# Side-chain substitutions in an antibody Fv modelled against an archaeal cofactor biosynthesis domain

The target was the dinitrogenase iron-molybdenum cofactor biosynthesis domain-containing protein from Hadesarchaea archaeon.

Target sequence: MRRERRRYIVVRFEHGGIVKRVGERSGCEVSVVRELQPDGLVLGCRHTDLPKVREALKELGVEVLGVSGTIRKAVRKFWSGNAGK

Starting Fv, numbered sequentially along each chain: VH: DVQLQESGPSLVKPSQTLSLTCSVTGDSVRRHGWSWIRKFPGNRLEYMGYVGRNGITFYNPSLKSRISITRDTSKNQYYLDLNSVTTEDTATYYCANSTLTYWGQGTLVTVSA VL: DIVLTQSPATLSVTPGNSVSLSCRASQSIEKFLHWYQQKSHESPRLLIKFVTSLASGIPSRFSGSGSGTDFTLSINSVETEDFGMYFCQQAYDELYTFGGGTKLEIK

Predicted structure:
Amino acid sequence: MRRERRRYIVVRFEHGGIVKRVGERSGCEVSVVRELQPDGLVLGCRHTDLPKVREALKELGVEVLGVSGTIRKAVRKFWSGNAGK
Amino acid sequence: DVQLQESGPSLVKPSQTLSLTCSVTGDSVRRHGWSWIRKFPGNRLEYMGYVGRNGITFYNPSLKSRISITRDTSKNQYYLDLNSVTTEDTATYYCANSTLTYWGQGTLVTVSA
Amino acid sequence: DIVLTQSPATLSVTPGNSVSLSCRASQSIEKFLHWYQQKSHESPRLLIKFVTSLASGIPSRFSGSGSGTDFTLSINSVETEDFGMYFCQQAYDELYTFGGGTKLEIK
């Protein structure tokens, strides 16, 4: 069985229930893999689920700052400018 | 550092509108979401709602017909309006950011005839 | 609404002893459980996010555990500054809810 590839989505956390609502709307497993100060999250999902998860985030009005194949790269590229605030 | 400070009347008569201001320093109100929370006598905390970065609001369903949360990005403030108050609205009111990591000091509002 | 039930309502402890505070959710909230401390005449202070993650500046004698519906806040070797109210809060649902609190007081 081939190892699952993951994608990491940096979002701005506006309100509680993001993971629950994204999971319900997309039908996909979504997890919180990192908390970013003051109001960011890194969400994780399977790479094959990414299109459904992105559409669900769009429909929910959640701001997506970027997507990467690793958590470190996602944070560096899409949060480092906000992390210093 | 982000700091929040509530201001407004400490006494409101029944049937009036309770209006509070949260003044934010150390960050821009435009950049984040902001919440109101209240604590009743007897230590019960209730989340009232938020205004998001895009002006989108969420209100506790138990308050939806009476509550309004707004902001003024030019003054770096956001506001709570609670209509038609009763003595059951007596509480300490807190402003906080959307993740509830930064809180104001709280202000006691008493609703009494 | 997701109901959080905290127990005990009051916990009396001699400084230096260790305690555990319980929070139970009416449904699974996964790991979306936070803990706050509130001392008299102060605002709530974040202690722990996501069950186990200690907030900045919080002493290591505080720790959290649990999952799903059952959660615990532990304080090893309670100090005099630890007395006050403790609240759990869920962020699983759009409507945040809080537990009824546990008062930690000197025995």
């Amino acid at each position: 069985m081939r190892r699952e590839r993951r994608r990491y989505i940096v979002v701005r956390f506006e309100h509680g229930g993001i993971v629950k609502r994204v999971g319900e709307r997309s039908g996909c497993e979504v997890s919180v893999v990192r908390e970013l100060q003051p109001d960011g999250l890194v969400l994780g999902c399977r790479h094959t689920d990414l299109p459904k998860v992105r559409e669900a985030l769009k429909e929910l009005g959640v701001e997506v700052l970027g997507v990467s194949g690793t958590i470190r790269k996602a944070v560096r590229k899409f949060w480092s400018g906000n992390a210093g605030k | 550092d982000v700091q929040l400070q509530e201001s407004g009347p400490s006494l409101v008569k029944p049937s009036q509108t309770l209006s509070l201001t949260c003044s934010v320093t150390g960050d821009s109100v435009r950049r984040h979401g902001w919440s109101w929370i209240r604590k009743f006598p007897g230590n019960r905390l209730e989340y009232m709602g938020y205004v998001g970065r895009n002006g989108i609001t969420f209100y506790n369903p138990s308050l939806k017909s009476r509550i309004s949360i707004t902001r003024d990005t030019s003054k770096n403030q956001y506001y709570l309006d609670l209509n038609s108050v009763t003595t059951e609205d007596t509480a300490t009111y807190y402003c906080a950011n959307s993740t509830l990591t930064y809180w104001g000091q709280g202000t006691l509002v008493t609703v009494s005839a | 609404d997701i109901v959080l039930t905290q127990s005990p309502a009051t916990l009396s402890v001699t400084p230096g002893n260790s305690v555990s505070l319980s929070c139970r959710a009416s449904q699974s909230i996964e790991k979306f459980l936070h803990w706050y401390q509130q001392k008299s005449h102060e605002s709530p202070r974040l202690l722990i996010k996501f069950v186990t993650s200690l907030a900045s500046g919080i002493p290591s004698r505080f720790s959290g555990s649990g999952s799903g519906t059952d959660f615990t806040l532990s304080i090893n070797s309670v100090e005099t500054e630890d007395f006050g109210m403790y609240f759990c809060q869920q962020a699983y649902d759009e409507l945040y809810t809080f537990g009824g609190g546990t008062k930690l007081e000197i025995k």

All structures and binding outcomes described here were computational estimates, and none was measured.

## The CDR3 loops and light CDR1

The first variant combined S to H at heavy position 98 with Y to I at light position 92, and ranked far lower than the starting design. Heavy S98 had rested against target E14, and light Y92 against target K20. The variant could not be placed reliably on the target, so its contacts offered no explanation.

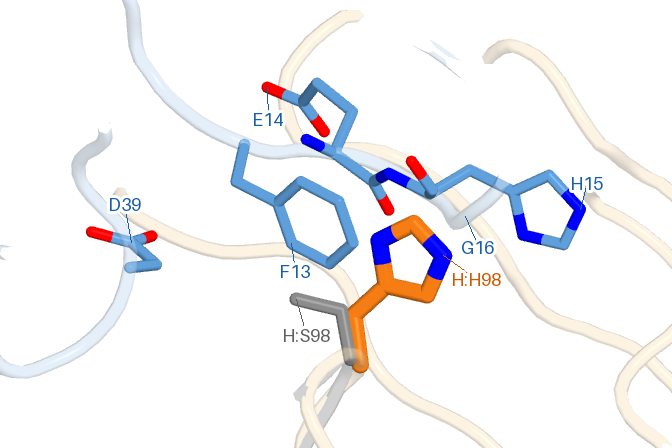
S to H at heavy position 98, overlaid on the earlier design's pose near target F13, E14, H15 and D39, with the old side chain gray, the new one orange and target residues blue. The close-ups each come from a single predicted structure, whose polar contacts are dashed; the text goes by what most predictions agree on, which may be fewer bonds.

With E to Q at light position 30 and F to E at light position 32, predicted affinity rose sharply. Light E30 had lacked a stable partner, whereas Q30 hydrogen-bonded to the backbone of target V30, plausibly because an amide can donate a hydrogen bond and a carboxylate cannot. Light E32 kept the phenylalanine's contact with target V32 but not that with V19. Nearby, light F50 reached target V32, and light Y96 gained packing and a hydrogen bond with target H15. Both substitutions were carried forward, and this variant became the current lead.

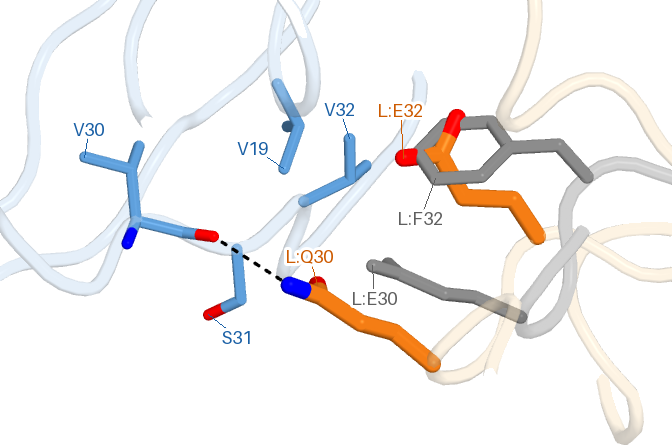
E to Q at light position 30 and F to E at light position 32, beside target V19, V30, S31 and V32.

## Heavy CDR2 and the light-chain loops

Substituting R to H at heavy position 53 and D to Q at light position 93 gave a much poorer predicted binder than the current lead. Heavy H53 still hydrogen-bonded to target E14, but lost the arginine's salt bridge to it and the packing against target R12. Light D93 had formed a salt bridge with target K20, which the neutral Q93 only grazed. Weaker charge pairing may have contributed, although the light Q30 hydrogen bond also disappeared.

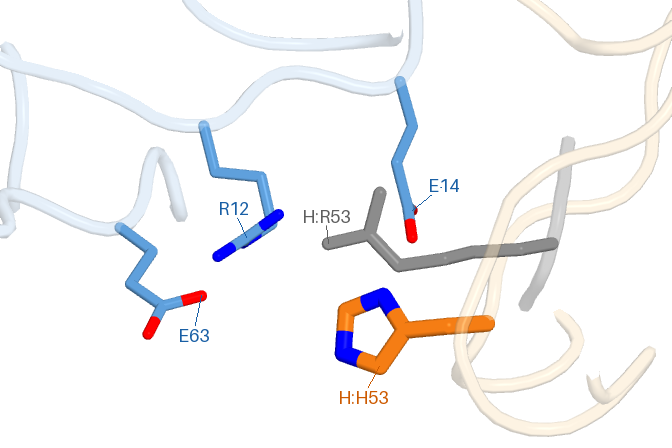
R to H at heavy position 53, with target R12, E14 and E63.

The variant carrying R to Y at heavy position 53 and Y to K at light position 96 ranked far lower. Heavy Y53 lay against target R12, E14 and E63 and hydrogen-bonded to E63, but gave up the polar bonds to E14. Light Y96 had packed against and hydrogen-bonded to both target H15 and G16, whereas K96 only brushed G16. A flexible, charged chain was probably a poor replacement for a ring that fitted this loop.

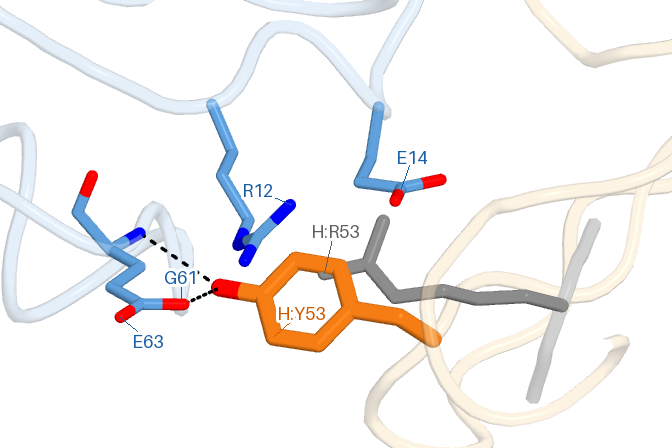
R to Y at heavy position 53, among target R12, E14, G61 and E63.

Predicted affinity fell steeply with Q to E at light position 30 and Y to F at light position 96. The reversion to light E30 removed the hydrogen bond to the backbone of target V30. Light F96 stayed against target G16 but, lacking a hydroxyl, lost the hydrogen bonds to that loop, and it no longer packed on H15. Both substitutions removed a hydrogen-bond donor, and either could have accounted for the fall.

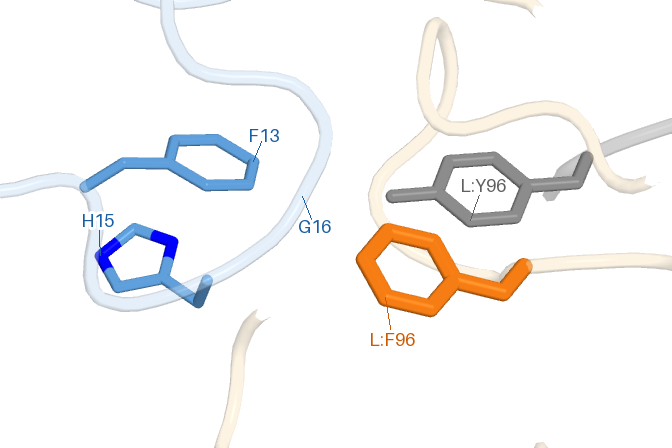
Y to F at light position 96, next to target F13, H15 and G16.

Y to N at light position 92, together with E to S at light position 94, produced a far poorer predicted binder. The short light N92 scarcely reached target K20, against which the tyrosine had packed. Light S94 kept the backbone hydrogen bond to target H15 and exchanged a salt bridge with R21 for a hydrogen bond. Since position 94 retained both partners, the lost ring seemed the likelier cause.

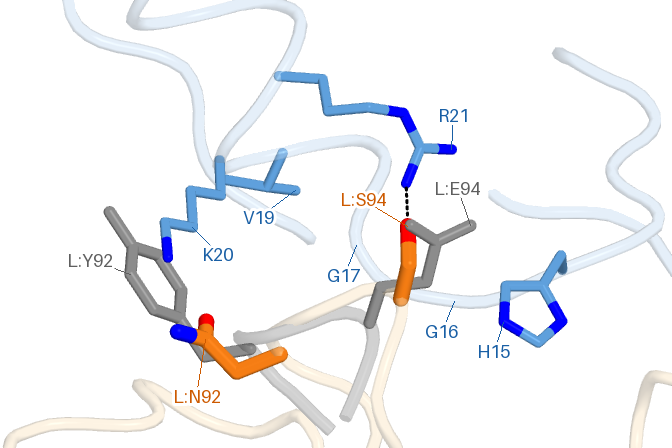
Y to N at light position 92 and E to S at light position 94, along target H15, G16, G17, V19, K20 and R21.

A variant with E to P at light position 32 and Y to W at light position 92 ranked well below the current lead. Light P32 lost the contact with target V32, while light W92 covered target V19 as well as K20. The broader aromatic contact did not rescue the pair. Proline may have distorted light CDR1, or tryptophan may have fitted less well than its contacts suggested.

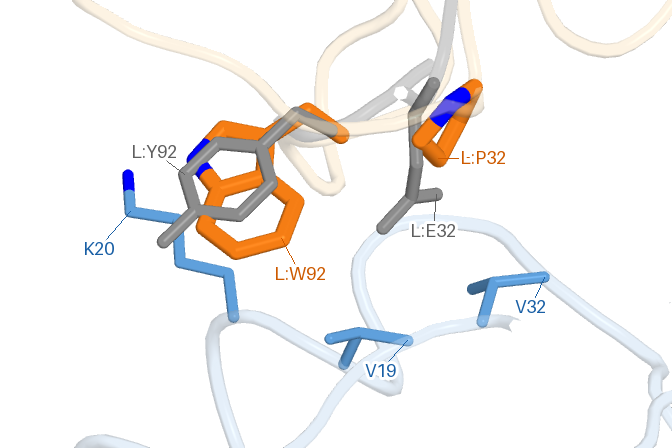
E to P at light position 32 and Y to W at light position 92, facing target V19, K20 and V32.

## Around target F13 to G17 and D39

Predicted affinity fell with H to K at heavy position 32 and G to I at heavy position 52. Heavy H32 had been only marginally in contact with target E14 and D39, whereas K32 formed a salt bridge with D39. Heavy I52 pressed against target E14 and H15, where glycine had left room. Meanwhile, heavy Y47 lost its packing on target H15, and light E94 and Y96 lost their hydrogen bonds to it. The added bulk may therefore have disturbed the seating of H15.

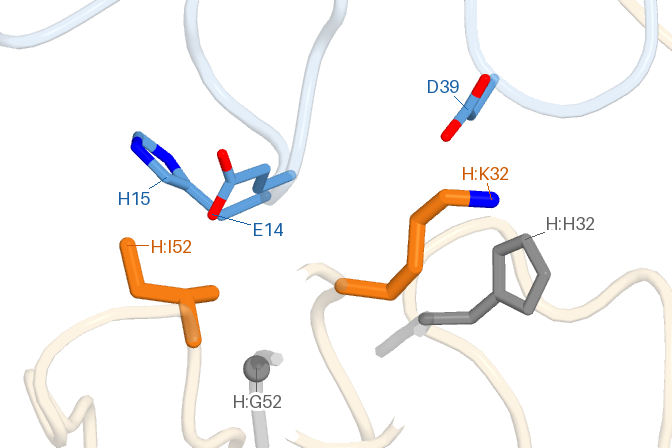
H to K at heavy position 32 and G to I at heavy position 52, with target E14, H15 and D39.

Combining S to Y at heavy position 98 with F to N at light position 50 made a much poorer predicted binder. Heavy S98 had hydrogen-bonded to the backbone of target E14. Y98 instead packed against target F13, E14 and D39 and bonded to the backbone at P38 and D39. Light N50 hydrogen-bonded to target E35 but surrendered the phenylalanine's packing on V32 and E35. The new contacts apparently did not compensate for the lost serine bond, the lost nonpolar surface, or both.

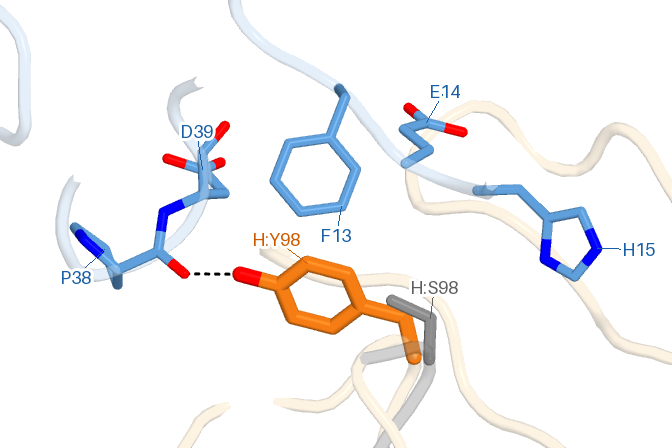
S to Y at heavy position 98, surrounded by target F13, E14, H15, P38 and D39.

When S to R at heavy position 98 was paired with Y to W at light position 92, the variant ranked far lower. Heavy R98 lay against target F13 without the serine's bond to E14, and light W92 again spanned target V19 and K20. Heavy Y47 and Y50 both left target H15, and light A91 lost its backbone hydrogen bond to target G17. The larger side chains may have prevented this loop from settling closely against the antibody.

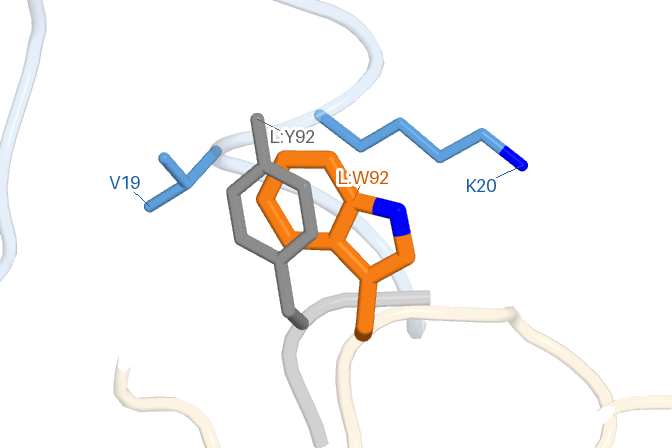
Y to W at light position 92, beside target V19 and K20.

G to Y at heavy position 52 and Y to L at light position 96 lowered predicted affinity. Heavy Y52 packed against target E14 and H15, as isoleucine had, while neighbouring heavy R53 lost its backbone hydrogen bond to E14. Light L96 made only a faint contact with target G16 and none of the tyrosine's hydrogen bonds. Crowding at the first site and an incomplete fit at the second were both plausible causes.

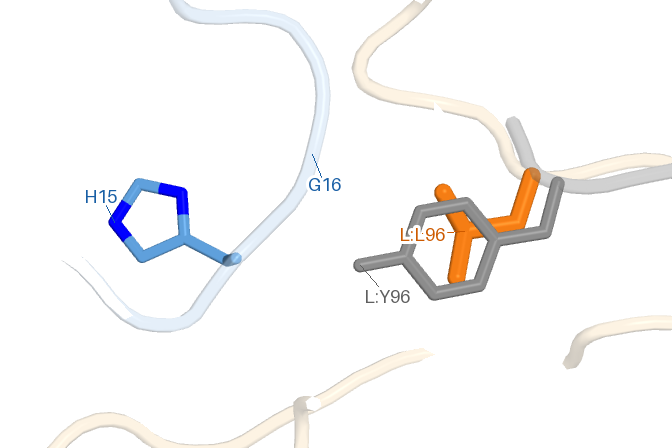
Y to L at light position 96, near target H15 and G16.

## Charged and packing positions bordering the target loop

The variant with H to R at heavy position 32 and E to R at light position 94 ranked higher than the current lead. Heavy R32 replaced the histidine's slight contacts with a salt bridge to target D39. Light R94 kept the backbone hydrogen bond to target H15 and packed against H15 and R21, although it replaced the salt bridge to R21 with a close approach of like charges. The D39 pairing and added packing may have outweighed that repulsion, but neither substitution was tested alone. Both were retained in the current lead.

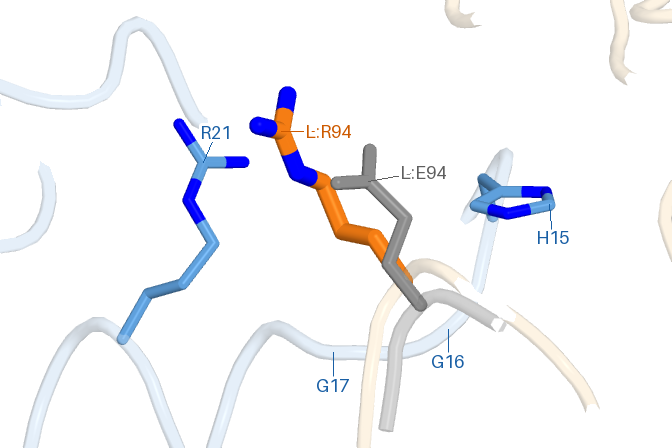
E to R at light position 94, with target H15, G16, G17 and R21.

A large fall in predicted affinity followed Y to F at heavy position 50 and Y to G at light position 92. Heavy F50 packed on target H15 as the tyrosine had. Light G92, with no side chain, lost the packing that Y92 now made on both target V19 and K20, and light K49 lost its salt bridge to target E35. The contacts pointed mainly to the missing ring at position 92.

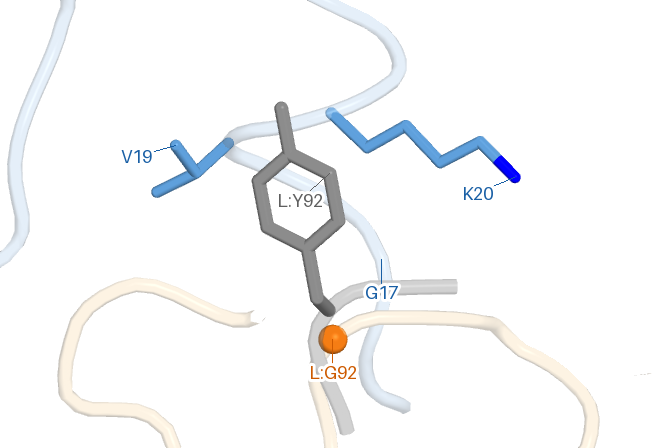
Y to G at light position 92, opposite target G17, V19 and K20.

T to I at heavy position 99 and Y to L at light position 92 yielded a poorer predicted binder. Heavy I99 extended the threonine's packing from target F13 to E14 and D39, while heavy R53 lost its salt bridge with D39. Light L92 reached target K20 but not V19. Placing a nonpolar group beside acidic residues may have been costly, as may the reduced coverage of V19.

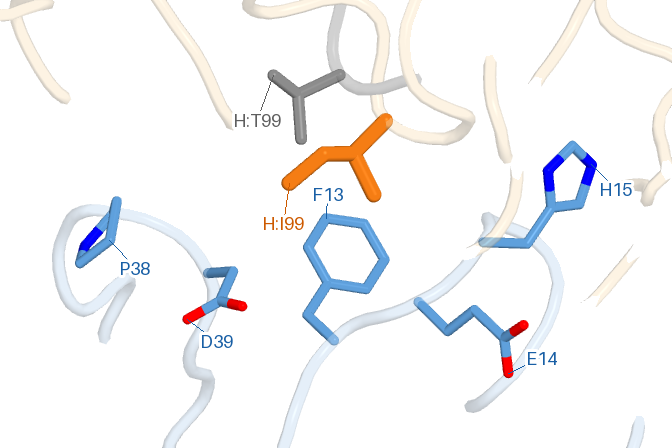
T to I at heavy position 99, among target F13, E14, H15, P38 and D39.

Predicted affinity was essentially unchanged by R to K at heavy position 53 and R to Q at light position 94, and the current lead was kept. Heavy K53 retained the backbone hydrogen bond to target E14 but lost the salt bridges with E14 and D39. Light Q94 preserved the arginine's contacts with target H15 and R21. Both substitutions relieved like-charge approaches, to target R12 and R21 respectively, and heavy S98 gained hydrogen bonds to H15. These gains may have balanced the losses, so the heavy R53 salt bridges did not appear indispensable.

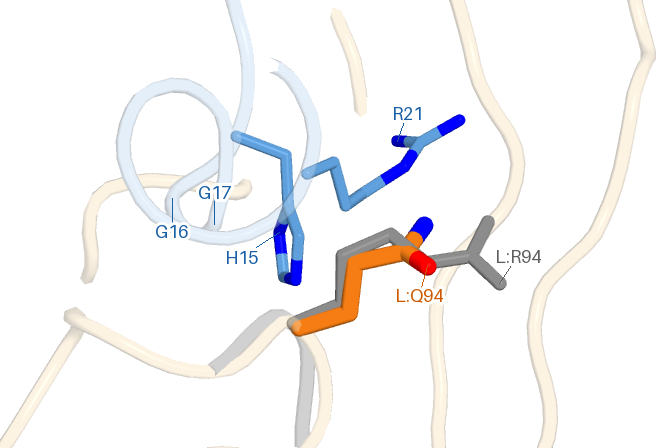
R to Q at light position 94, alongside target H15, G16, G17 and R21.

With E to N at light position 32 and R to E at light position 94, the variant ranked lower. Light N32, like E32 in the current lead, only skimmed target V19 and V32. Light E94 hydrogen-bonded to target H15 but lost the packing on H15 and R21, and did not recover its former salt bridge. Heavy Y47 and light Y96 also lost contact with H15, suggesting that enclosure of this histidine mattered more than nominal charge complementarity.

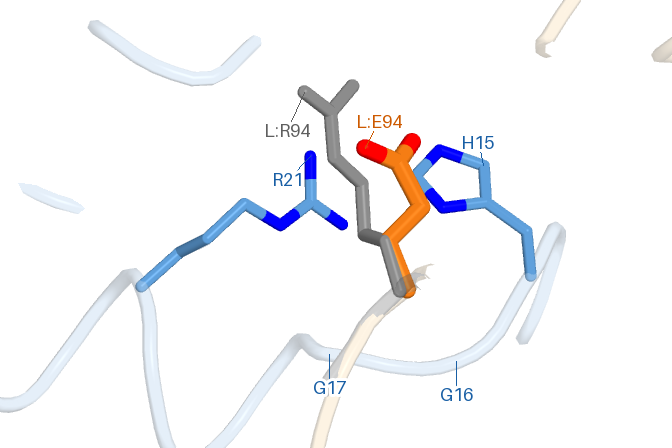
R to E at light position 94, near target H15, G16, G17 and R21.

## The interface as a whole

The best design overall carried H to R at heavy position 32, E to Q at light position 30, F to E at light position 32 and E to R at light position 94. It ranked far higher than the starting design, and its interface was predicted with confidence.

Final sequence: VH: DVQLQESGPSLVKPSQTLSLTCSVTGDSVRRRGWSWIRKFPGNRLEYMGYVGRNGITFYNPSLKSRISITRDTSKNQYYLDLNSVTTEDTATYYCANSTLTYWGQGTLVTVSA VL: DIVLTQSPATLSVTPGNSVSLSCRASQSIQKELHWYQQKSHESPRLLIKFVTSLASGIPSRFSGSGSGTDFTLSINSVETEDFGMYFCQQAYDRLYTFGGGTKLEIK

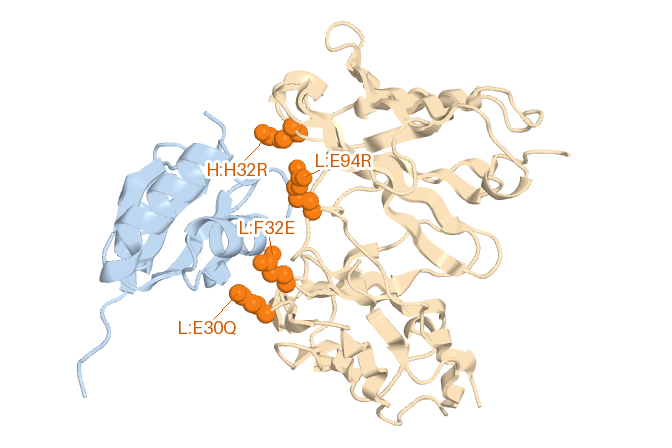
The final complex, with the target pale blue, the binder pale orange and side chains differing from the start shown as orange spheres.

Because substitutions came in pairs, preferences at single positions remained inferences. The predictions favored a close fit around target F13 to G17. This involved aromatic rings at heavy 47 and 50 against H15, tyrosine at light 96 for both packing and hydrogen bonding, and a backbone bond from light A91 to G17. Small residues suited heavy 52, 98 and 99, where glycine, serine and threonine were retained. At light 94, arginine or glutamine packed against target H15 and R21, and a negative charge was not required.

Around this loop, the predictions favored arginine at heavy 32 for target D39, and arginine or possibly lysine at heavy 53 beside E14. On the light chain, they favored a glutamine donor at 30 for the backbone of target V30, accompanied by glutamate at 32. Phenylalanine at light 50 covered target V32 and E35, tyrosine at light 92 covered V19 and K20, and aspartate at light 93 paired with K20.

The changes to avoid, on these predictions, were added bulk at heavy 52, 98 or 99, proline in light position 32, and replacement of light Y92 or Y96. Every variant containing one of these ranked lower, even when it gained contacts.